# Nanobody variants against a bacterial PIN domain

The target is a bacterial PIN domain-containing protein, and the sequence used here may be one domain of it. The site is a mostly helical surface where hydrophobic side chains lie among charged and polar ones.

Target sequence: MNVVYDTNVILDVLLQRQPFDIESARIMNFVEAGSIGGYLCATTLTNIHYIVTRTYSVKQSLDGIQRLLRIFDIAPVNRIVLENAAQSKFADFEDAVLYESAKFMDADAIVTRNIRDFKLALLPVYTPRELSMIFAEPGSENE

Starting nanobody (VHH): EVQLVESGGGLVQAGGSLRLSCVASGITFRLVRMAWYRQPPGNERDWVATIFAVFPYYADSVKGRFTVSRDNAKNTLYLQMNSLEPEDTATYYCWDKEYDIWGQGTLVTVSS

Structure prediction before any mutation:
């Protein structure tokens, strides 16, 4: 199962933003374990660099990016993706680019804590908790 | 249940290196924030390093010398300790924050 992770899912973990960070960290563990084919939109990495540099430092930002690249593949942002995003009806252009990038690579889903921002998407969109429940062991529902 | 078992402790000369392991068993996909603590003889447990997902954090006293990492395929947390000094002598414990569980500890002795 190939899933594109929204920028805020990664930032919630990196910046330890409660209460969202725990479920986001769990779904990142599925990528590291190889249970999920995890993808980041190319623009997610530049967004992480900008935000983490302003919050902490360039060194922390680049270290975080290198660690993400060890476990995530990249959903491309090319001319077709950008043209389709610019013609879309998404309210946020960055969300449109992420969606079109996911669509271009035939992703199975997008994971985000803001499902409403992706209501125009024609592929499955999960919250971190919903994605985590798909990969939970049988009989683990109480967890 | 989740269980943690440390290993890799021993006697090492000052300036040497050791790698500690902490093997996790049970429902390991919920282990998202794990840490190393150490307890010097006759003292309290001190935080050493934490890993949260893939992101590591270090106490100032070990920064640059120690490296925490995790191998989720082996359900194992590692602590690579370089440039060891006698003040690093302690029992080293593995801990999971969310379950609040500890391993049994592994003794590291650094001699002059």
């Amino acid at each position: 199962m190939n899933v594109v992770y929204d920028t805020n899912v990664i930032l919630d973990v990196l910046l330890q933003r409660q209460p969202f960070d725990i479920e986001s960290a769990r779904i990142m563990n599925f990528v590291e374990a190889g249970s999920i084919g995890g993808y980041l939109c190319a623009t997610t990495l530049t967004n992480i660099h900008y935000i983490v540099t302003r919050t902490y430092s360039v060194k922390q930002s680049l270290d975080g990016i290198q660690r993400l690249l060890r476990i995530f593949d990249i959903a491309p942002v090319n001319r077709i993706v950008l043209e389709n995003a610019a013609q879309s009806k998404f309210a946020d252009f960055e969300d449109a680019v992420l969606y079109e990038s996911a669509k271009f690579m035939d992703a199975d889903a997008i994971v985000t804590r803001n499902i409403r921002d992706f209501k125009l998407a024609l592929l499955p969109v999960y919250t971190p908790r919903e994605l985590s429940m798909i990969f939970a062991e049988p009989g683990s529902e109480n967890e | 249940e989740v269980q943690l078992v440390e290993s890799g402790g021993g006697l090492v000369q000052a300036g040497g290196s050791l790698r500690l392991s902490c093997v996790a068993s049970g429902i390991t996909f919920r282990l998202v924030r794990m840490a190393w603590y150490r307890q010097p003889p006759g003292n309290e447990r001190d935080w050493v390093a934490t890993i949260f997902a893939v992101f590591p954090y270090y106490a100032d006293s070990v920064k640059g010398r120690f490296t925490v990492s995790r191998d989720n395929a082996k359900n194992t947390l590692y602590l690579q300790m370089n440039s060891l000094e006698p003040e690093d002598t302690a029992t080293y414990y593995c801990w999971d924050k969310e379950y609040d569980i500890w391993g049994q500890g592994t003794l590291v002795t650094v001699s002059s």

Residues are numbered sequentially along each chain, not by an antibody scheme. All structures and outcomes here are model predictions, untested by experiment.

In the starting model, the nanobody's CDR1 lies along target I22, A25, R26 and N29. CDR2 covers a hydrophobic patch that includes target V13, L14, M28 and L68. Each variant is built on the running best, initially the starting nanobody, and compared with it.

## CDR1 and CDR2 on the helical face

F52→Y is evaluated for its effect on binding, and the predicted call is unfavorable. Binder F52 packs against target V13, Q16, D21, I22 and A25. Tyrosine adds only a hydroxyl, which may be awkward to accommodate in this partly nonpolar spot. The variant has no reliable pose, so its contacts cannot confirm that.

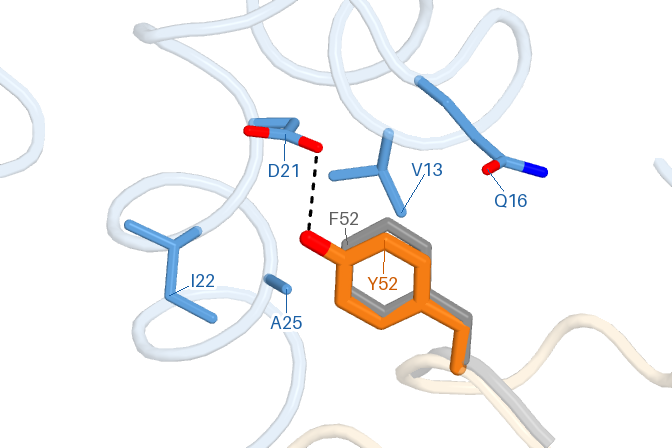
Binder F52→Y with target V13, Q16, D21, I22 and A25, showing the old side chain in gray, the new one in orange and target residues in blue. Here and below, any dashes link polar atoms that lie close in one sampled model; the description keeps to bonds found in a majority of the models.

Relative to the running best, V32→I/A53→P is predicted to make the nanobody a much poorer binder. Binder V32 rests on target I22, A25 and R26, and binder A53 on target A25 and M28. Both are small residues close against a helix, so extra bulk or proline's backbone constraint could disturb the fit. The model cannot place the variant confidently, and neither mutation can be singled out.

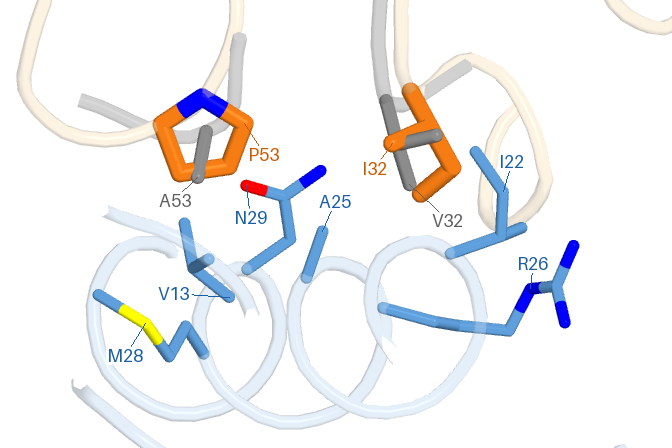
Binder V32→I/A53→P with target I22, A25, R26 and M28.

The V32→W/F52→N variant probably binds the target far worse, by the model's estimate. Binder V32 and F52 both cover target I22 and A25. No dependable pose emerges, but a bulky indole may crowd that surface, while a short polar asparagine would leave some of it uncovered.

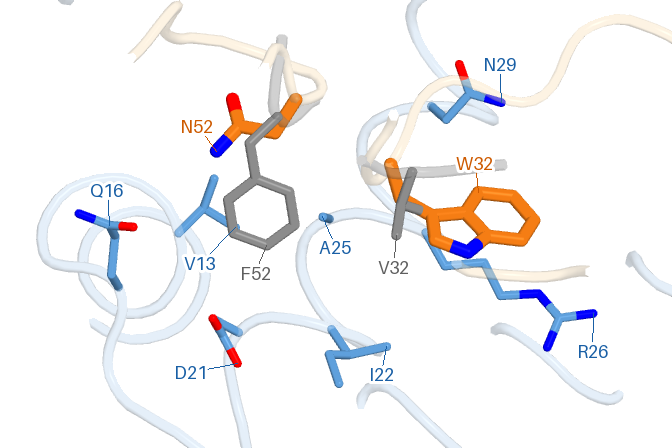
Binder V32→W/F52→N with target V13, I22, A25 and R26.

Computed outcome of F55→H/P56→V: it strongly destabilizes the complex. Binder F55 sits among target V13, L14, M28, G64 and L68, and binder P56 leans on target R67. Histidine is more polar than this pocket seems to suit, and losing proline may loosen the loop. Both explanations are inferences, since the variant's position is uncertain.

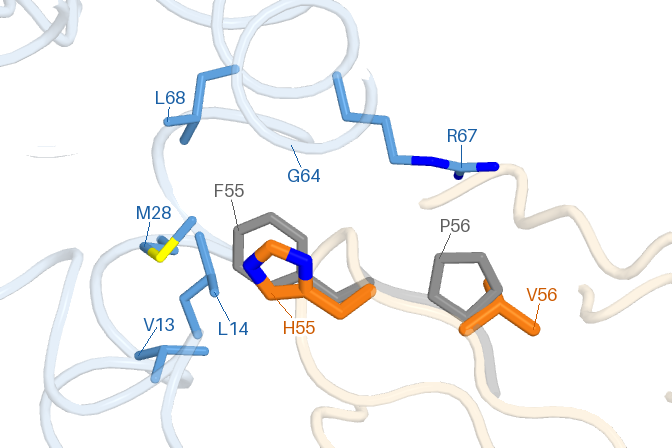
Binder F55→H/P56→V laid onto the earlier design's pose, with target V13, L14, M28, G64, R67 and L68.

For I27→R/Y57→H, the computed call on binding is unfavorable. Binder I27 touches E143 at the target's C-terminus, and binder Y57 only grazes target V13, L14 and Q16. The variant lacks a convincing pose, and these light contacts do not explain the loss. The starting nanobody remains the running best.

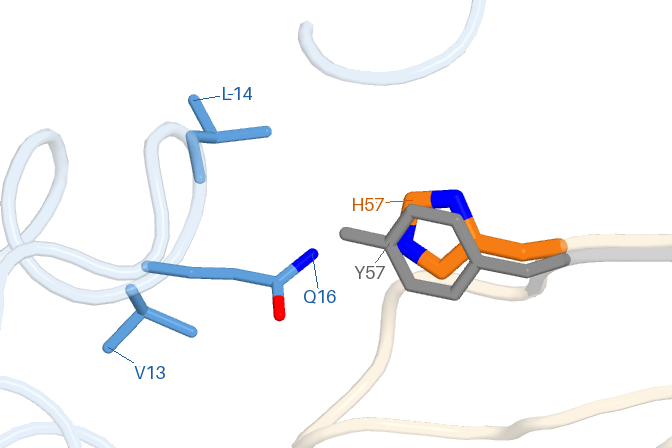
Binder Y57→H with target V13, L14 and Q16.

## CDR1 beside target R26

Against the running best, F29→E/R30→Q makes the nanobody a better binder in the model. Previously, binder F29 packed on target F30, and binder R30 held its positive charge close to target R26. Now binder E29 forms a salt bridge with R26, although it also approaches the negatively charged target E23. Binder Q30 makes a backbone hydrogen bond with R26 and a hydrogen bond with target N29.

Nearby, binder L31 loses its backbone hydrogen bond to N29, while binder V54 gains packing on target M28, E32 and I71. Exchanging repulsion for attraction at R26 plausibly explains the gain, though the two mutations are not separated. Both are carried forward.

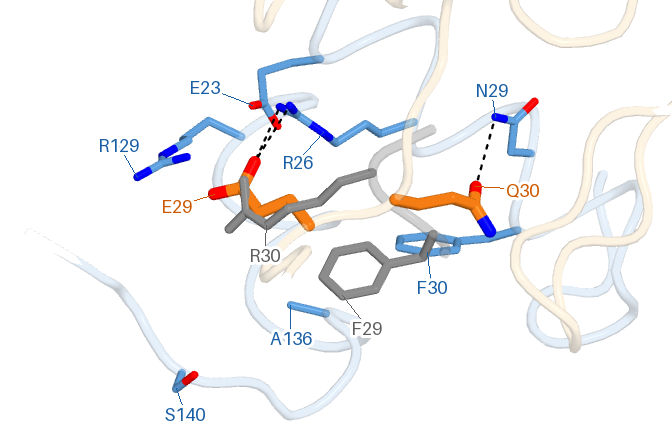
Binder F29→E/R30→Q with target E23, R26, N29 and F30.

## CDR2 around target V13 and R67

The F52→L variant is predicted to bind the target better. Leucine keeps the phenylalanine's contacts with target V13, Q16 and A25 and gives up the one with D21. Binder Y57 now hydrogen-bonds to the backbone of target V13 and L14, and binder A53 takes over packing on target M28 from V54. A smaller side chain that is still hydrophobic may let CDR2 settle more closely. F52→L joins the running best.

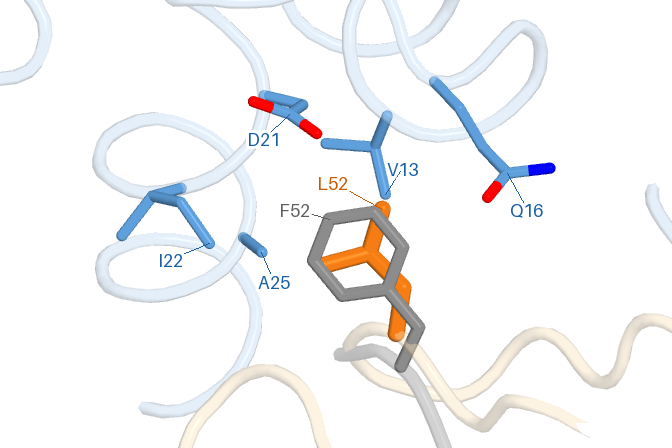
Binder F52→L with target V13, Q16, D21, I22 and A25.

Modelled outcome of V54→E/Y57→N: it greatly destabilizes the complex. Binder V54 packs on target E32 and I71 and makes a backbone hydrogen bond with R67. Glutamate there would bring a negative charge next to E32 and a nonpolar side chain. Asparagine is probably too short to reproduce the hydrogen bonds of binder Y57. With no trustworthy pose, either change could be responsible.

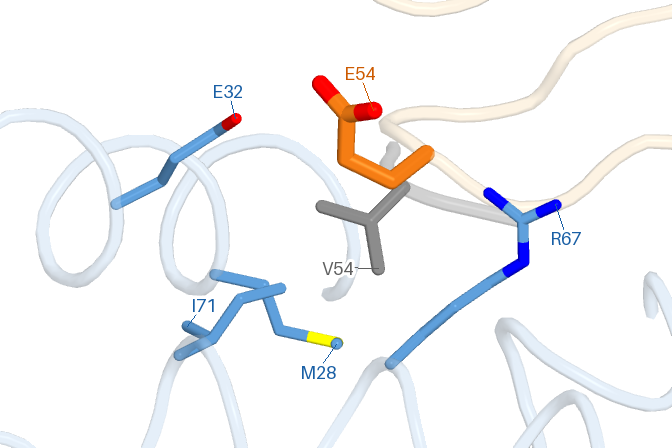
Binder V54→E with target M28, E32, R67 and I71.

L52→Y/K97→M is assessed for binding, and the predicted call is strongly unfavorable. Binder Y52 gains a hydrogen bond to target D21 but loses leucine's contact with A25. Binder Y57 loses its hydrogen bonds to the target backbone, and binder P56 comes off target R67. In CDR3, K97 only brushed target Q18 and I22, and M97 finds no consistent partner.

Tyrosine is the likelier cause, as it was also unfavorable alone in the starting design. Its new hydrogen bond apparently does not make up for unsettling the rest of CDR2.

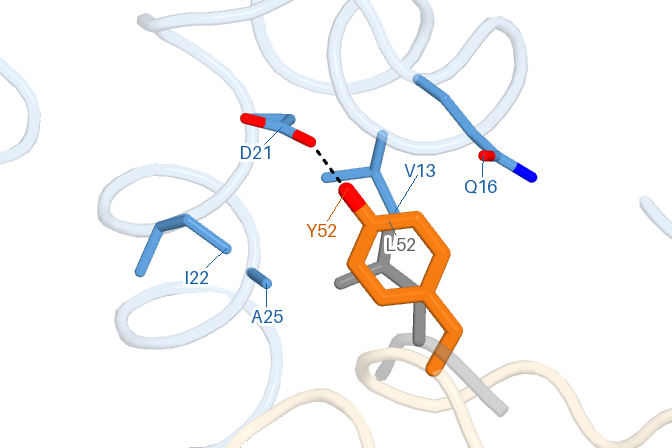
Binder L52→Y with target V13, Q16, D21, I22 and A25.

## The pocket between target L14 and L68

Compared with the running best, L31→S/F55→M is expected to make the nanobody a much poorer binder. Binder position 31 has only a glancing contact with target N29 before and after. Binder F55 spans target V13, L14, M28, G64, R67 and L68, whereas methionine retains just L14, G64 and R67. Binder R33 and L52 also lose contact with target Q16. The thinner packing points toward position 55, but this pair cannot establish that.

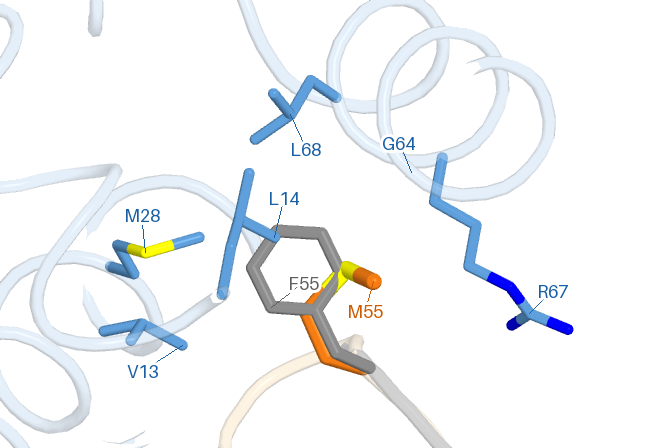
Binder F55→M, from the double variant, with target V13, L14, M28, G64, R67 and L68.

The F55→M variant probably binds far worse, according to the prediction. Methionine touches target L14, G64, R67 and L68 but misses V13 and M28. This mutation is therefore enough by itself for a large loss. A slim, flexible chain seems unable to fill the space that a flat ring occupies.

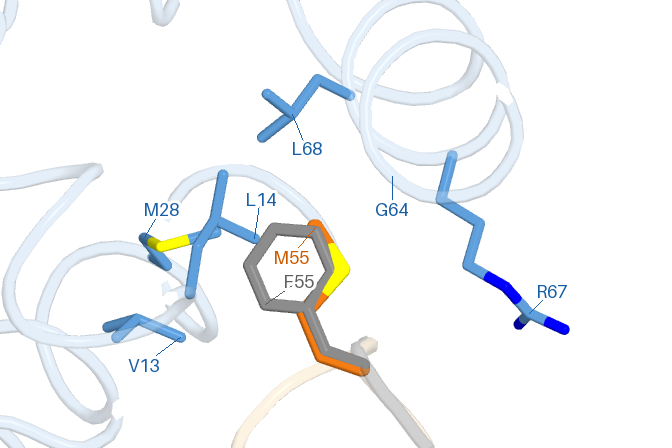
Binder F55→M alone with target V13, L14, M28, G64, R67 and L68.

Predicted outcome of Q30→T/F55→I: it sharply destabilizes the complex. Binder position 30 makes only faint contacts with either side chain. Binder I55 reaches target L14 and R67 but none of the rest of the pocket. Although it is not isolated here, isoleucine fits the pattern seen with methionine, suggesting that the pocket needs size and shape as well as hydrophobicity.

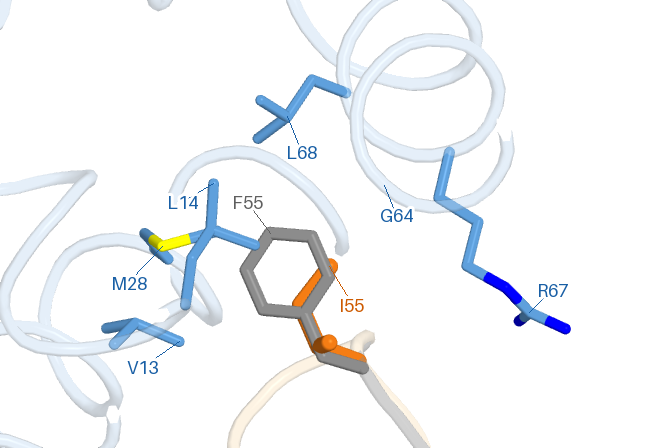
Binder F55→I with target V13, L14, M28, G64, R67 and L68.

## The loops flanking target M28 and N29

For L31→P/V54→I, the modelled call on binding is favorable. Binder P31 restores the backbone hydrogen bond to target N29, which L31 had been only grazing. Binder I54 keeps valine's contacts with target E32 and I71 and its backbone hydrogen bond with R67, and adds packing on M28, R67 and L68.

Binder A53 loses its contact with target M28, and binder E98 a salt bridge with target R26. Fuller hydrophobic packing and a stiffer CDR1 may both contribute, and their shares are unknown. Both mutations enter the running best.

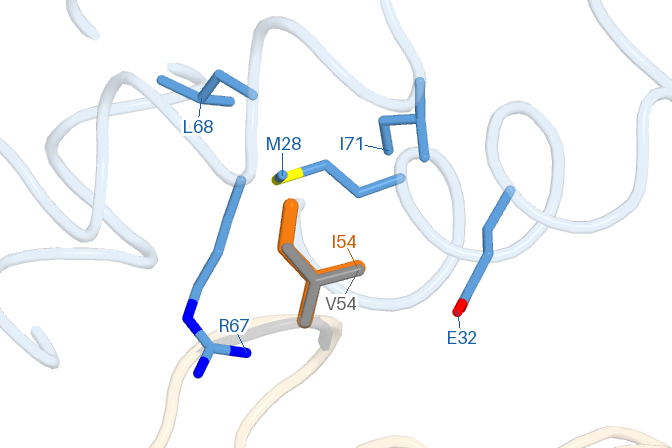
Binder V54→I with target M28, E32, R67, L68 and I71.

Relative to the running best, Q30→P/V32→P gives a roughly equivalent binder in the prediction. Binder P30 makes a backbone hydrogen bond to target N29, where Q30 had packed, while binder P31 loses its own. Binder P32 covers target I22, A25 and R26 as valine did, and the A53 contact and E98 salt bridge return. These exchanges appear to balance, and the running best is unchanged.

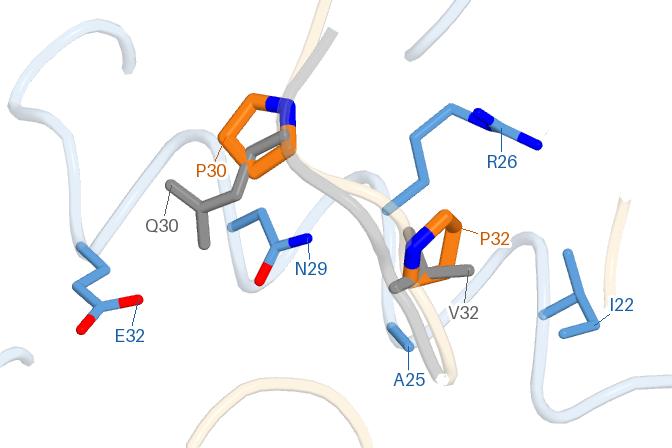
Binder Q30→P/V32→P with target I22, A25, R26 and N29.

The V32→P/Y57→N variant is computed to bind far worse. Binder P32 again preserves valine's contacts. Binder N57, however, hardly reaches target Q16, and tyrosine's packing on L14 and hydrogen bonds to the V13 and L14 backbone are gone. Since proline at 32 was tolerated in the previous pair, losing the tyrosine is the more likely cause.

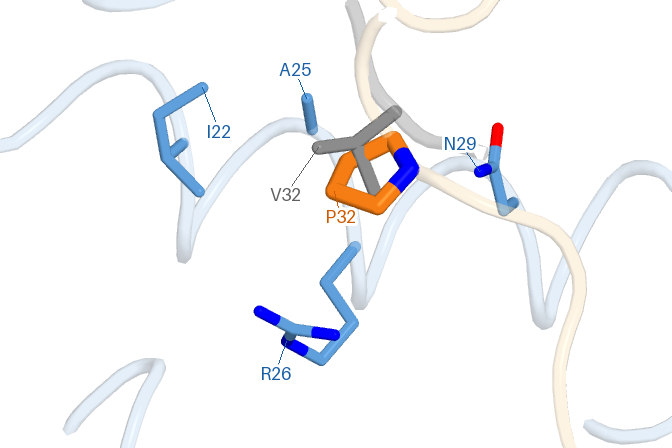
Binder V32→P with target I22, A25, R26 and N29.

## The whole interface

The best design overall carries F29→E/R30→Q/L31→P/F52→L/V54→I. It is predicted to bind far better than the starting nanobody, with a confidently modelled interface.

Final sequence: EVQLVESGGGLVQAGGSLRLSCVASGITEQPVRMAWYRQPPGNERDWVATILAIFPYYADSVKGRFTVSRDNAKNTLYLQMNSLEPEDTATYYCWDKEYDIWGQGTLVTVSS

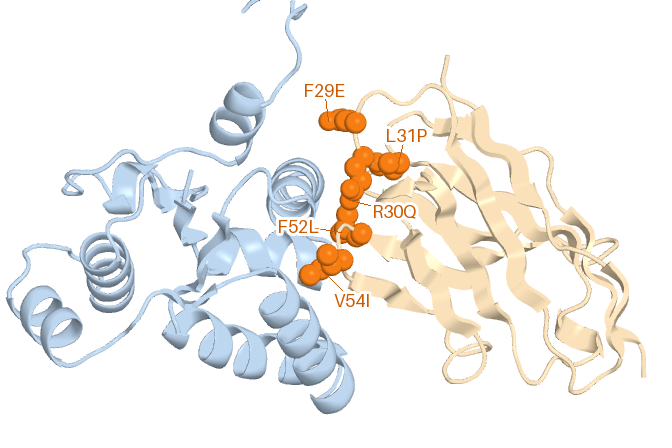
The final complex, with the target in pale blue, the binder in pale orange and side chains that differ from the start as orange spheres.

The predictions favor a hydrophobic CDR2 closely fitted to the target. At binder 55 they prefer phenylalanine, which spans the pocket from target V13 and L14 to M28 and L68. Leucine suits binder 52, over target V13 and A25, and isoleucine at 54 extends the packing to target I71. Tyrosine at 57 has the reach to hydrogen-bond with the target backbone.

In CDR1, they favor an acidic residue at 29 facing target R26, an uncharged one at 30, a backbone hydrogen bond to target N29 and a compact nonpolar side chain at 32. The final model also keeps the salt bridge from binder R33 to target D21 and the hydrogen bond from framework N72 to target E32, though neither position was varied.

The predictions argue against tyrosine at binder 52 and methionine at 55. On evidence from paired mutations only, they also disfavor positive charge beside target R26, bulk at binder 32, asparagine at 52, glutamate at 54, histidine or isoleucine at 55, and shorter polar residues at 57.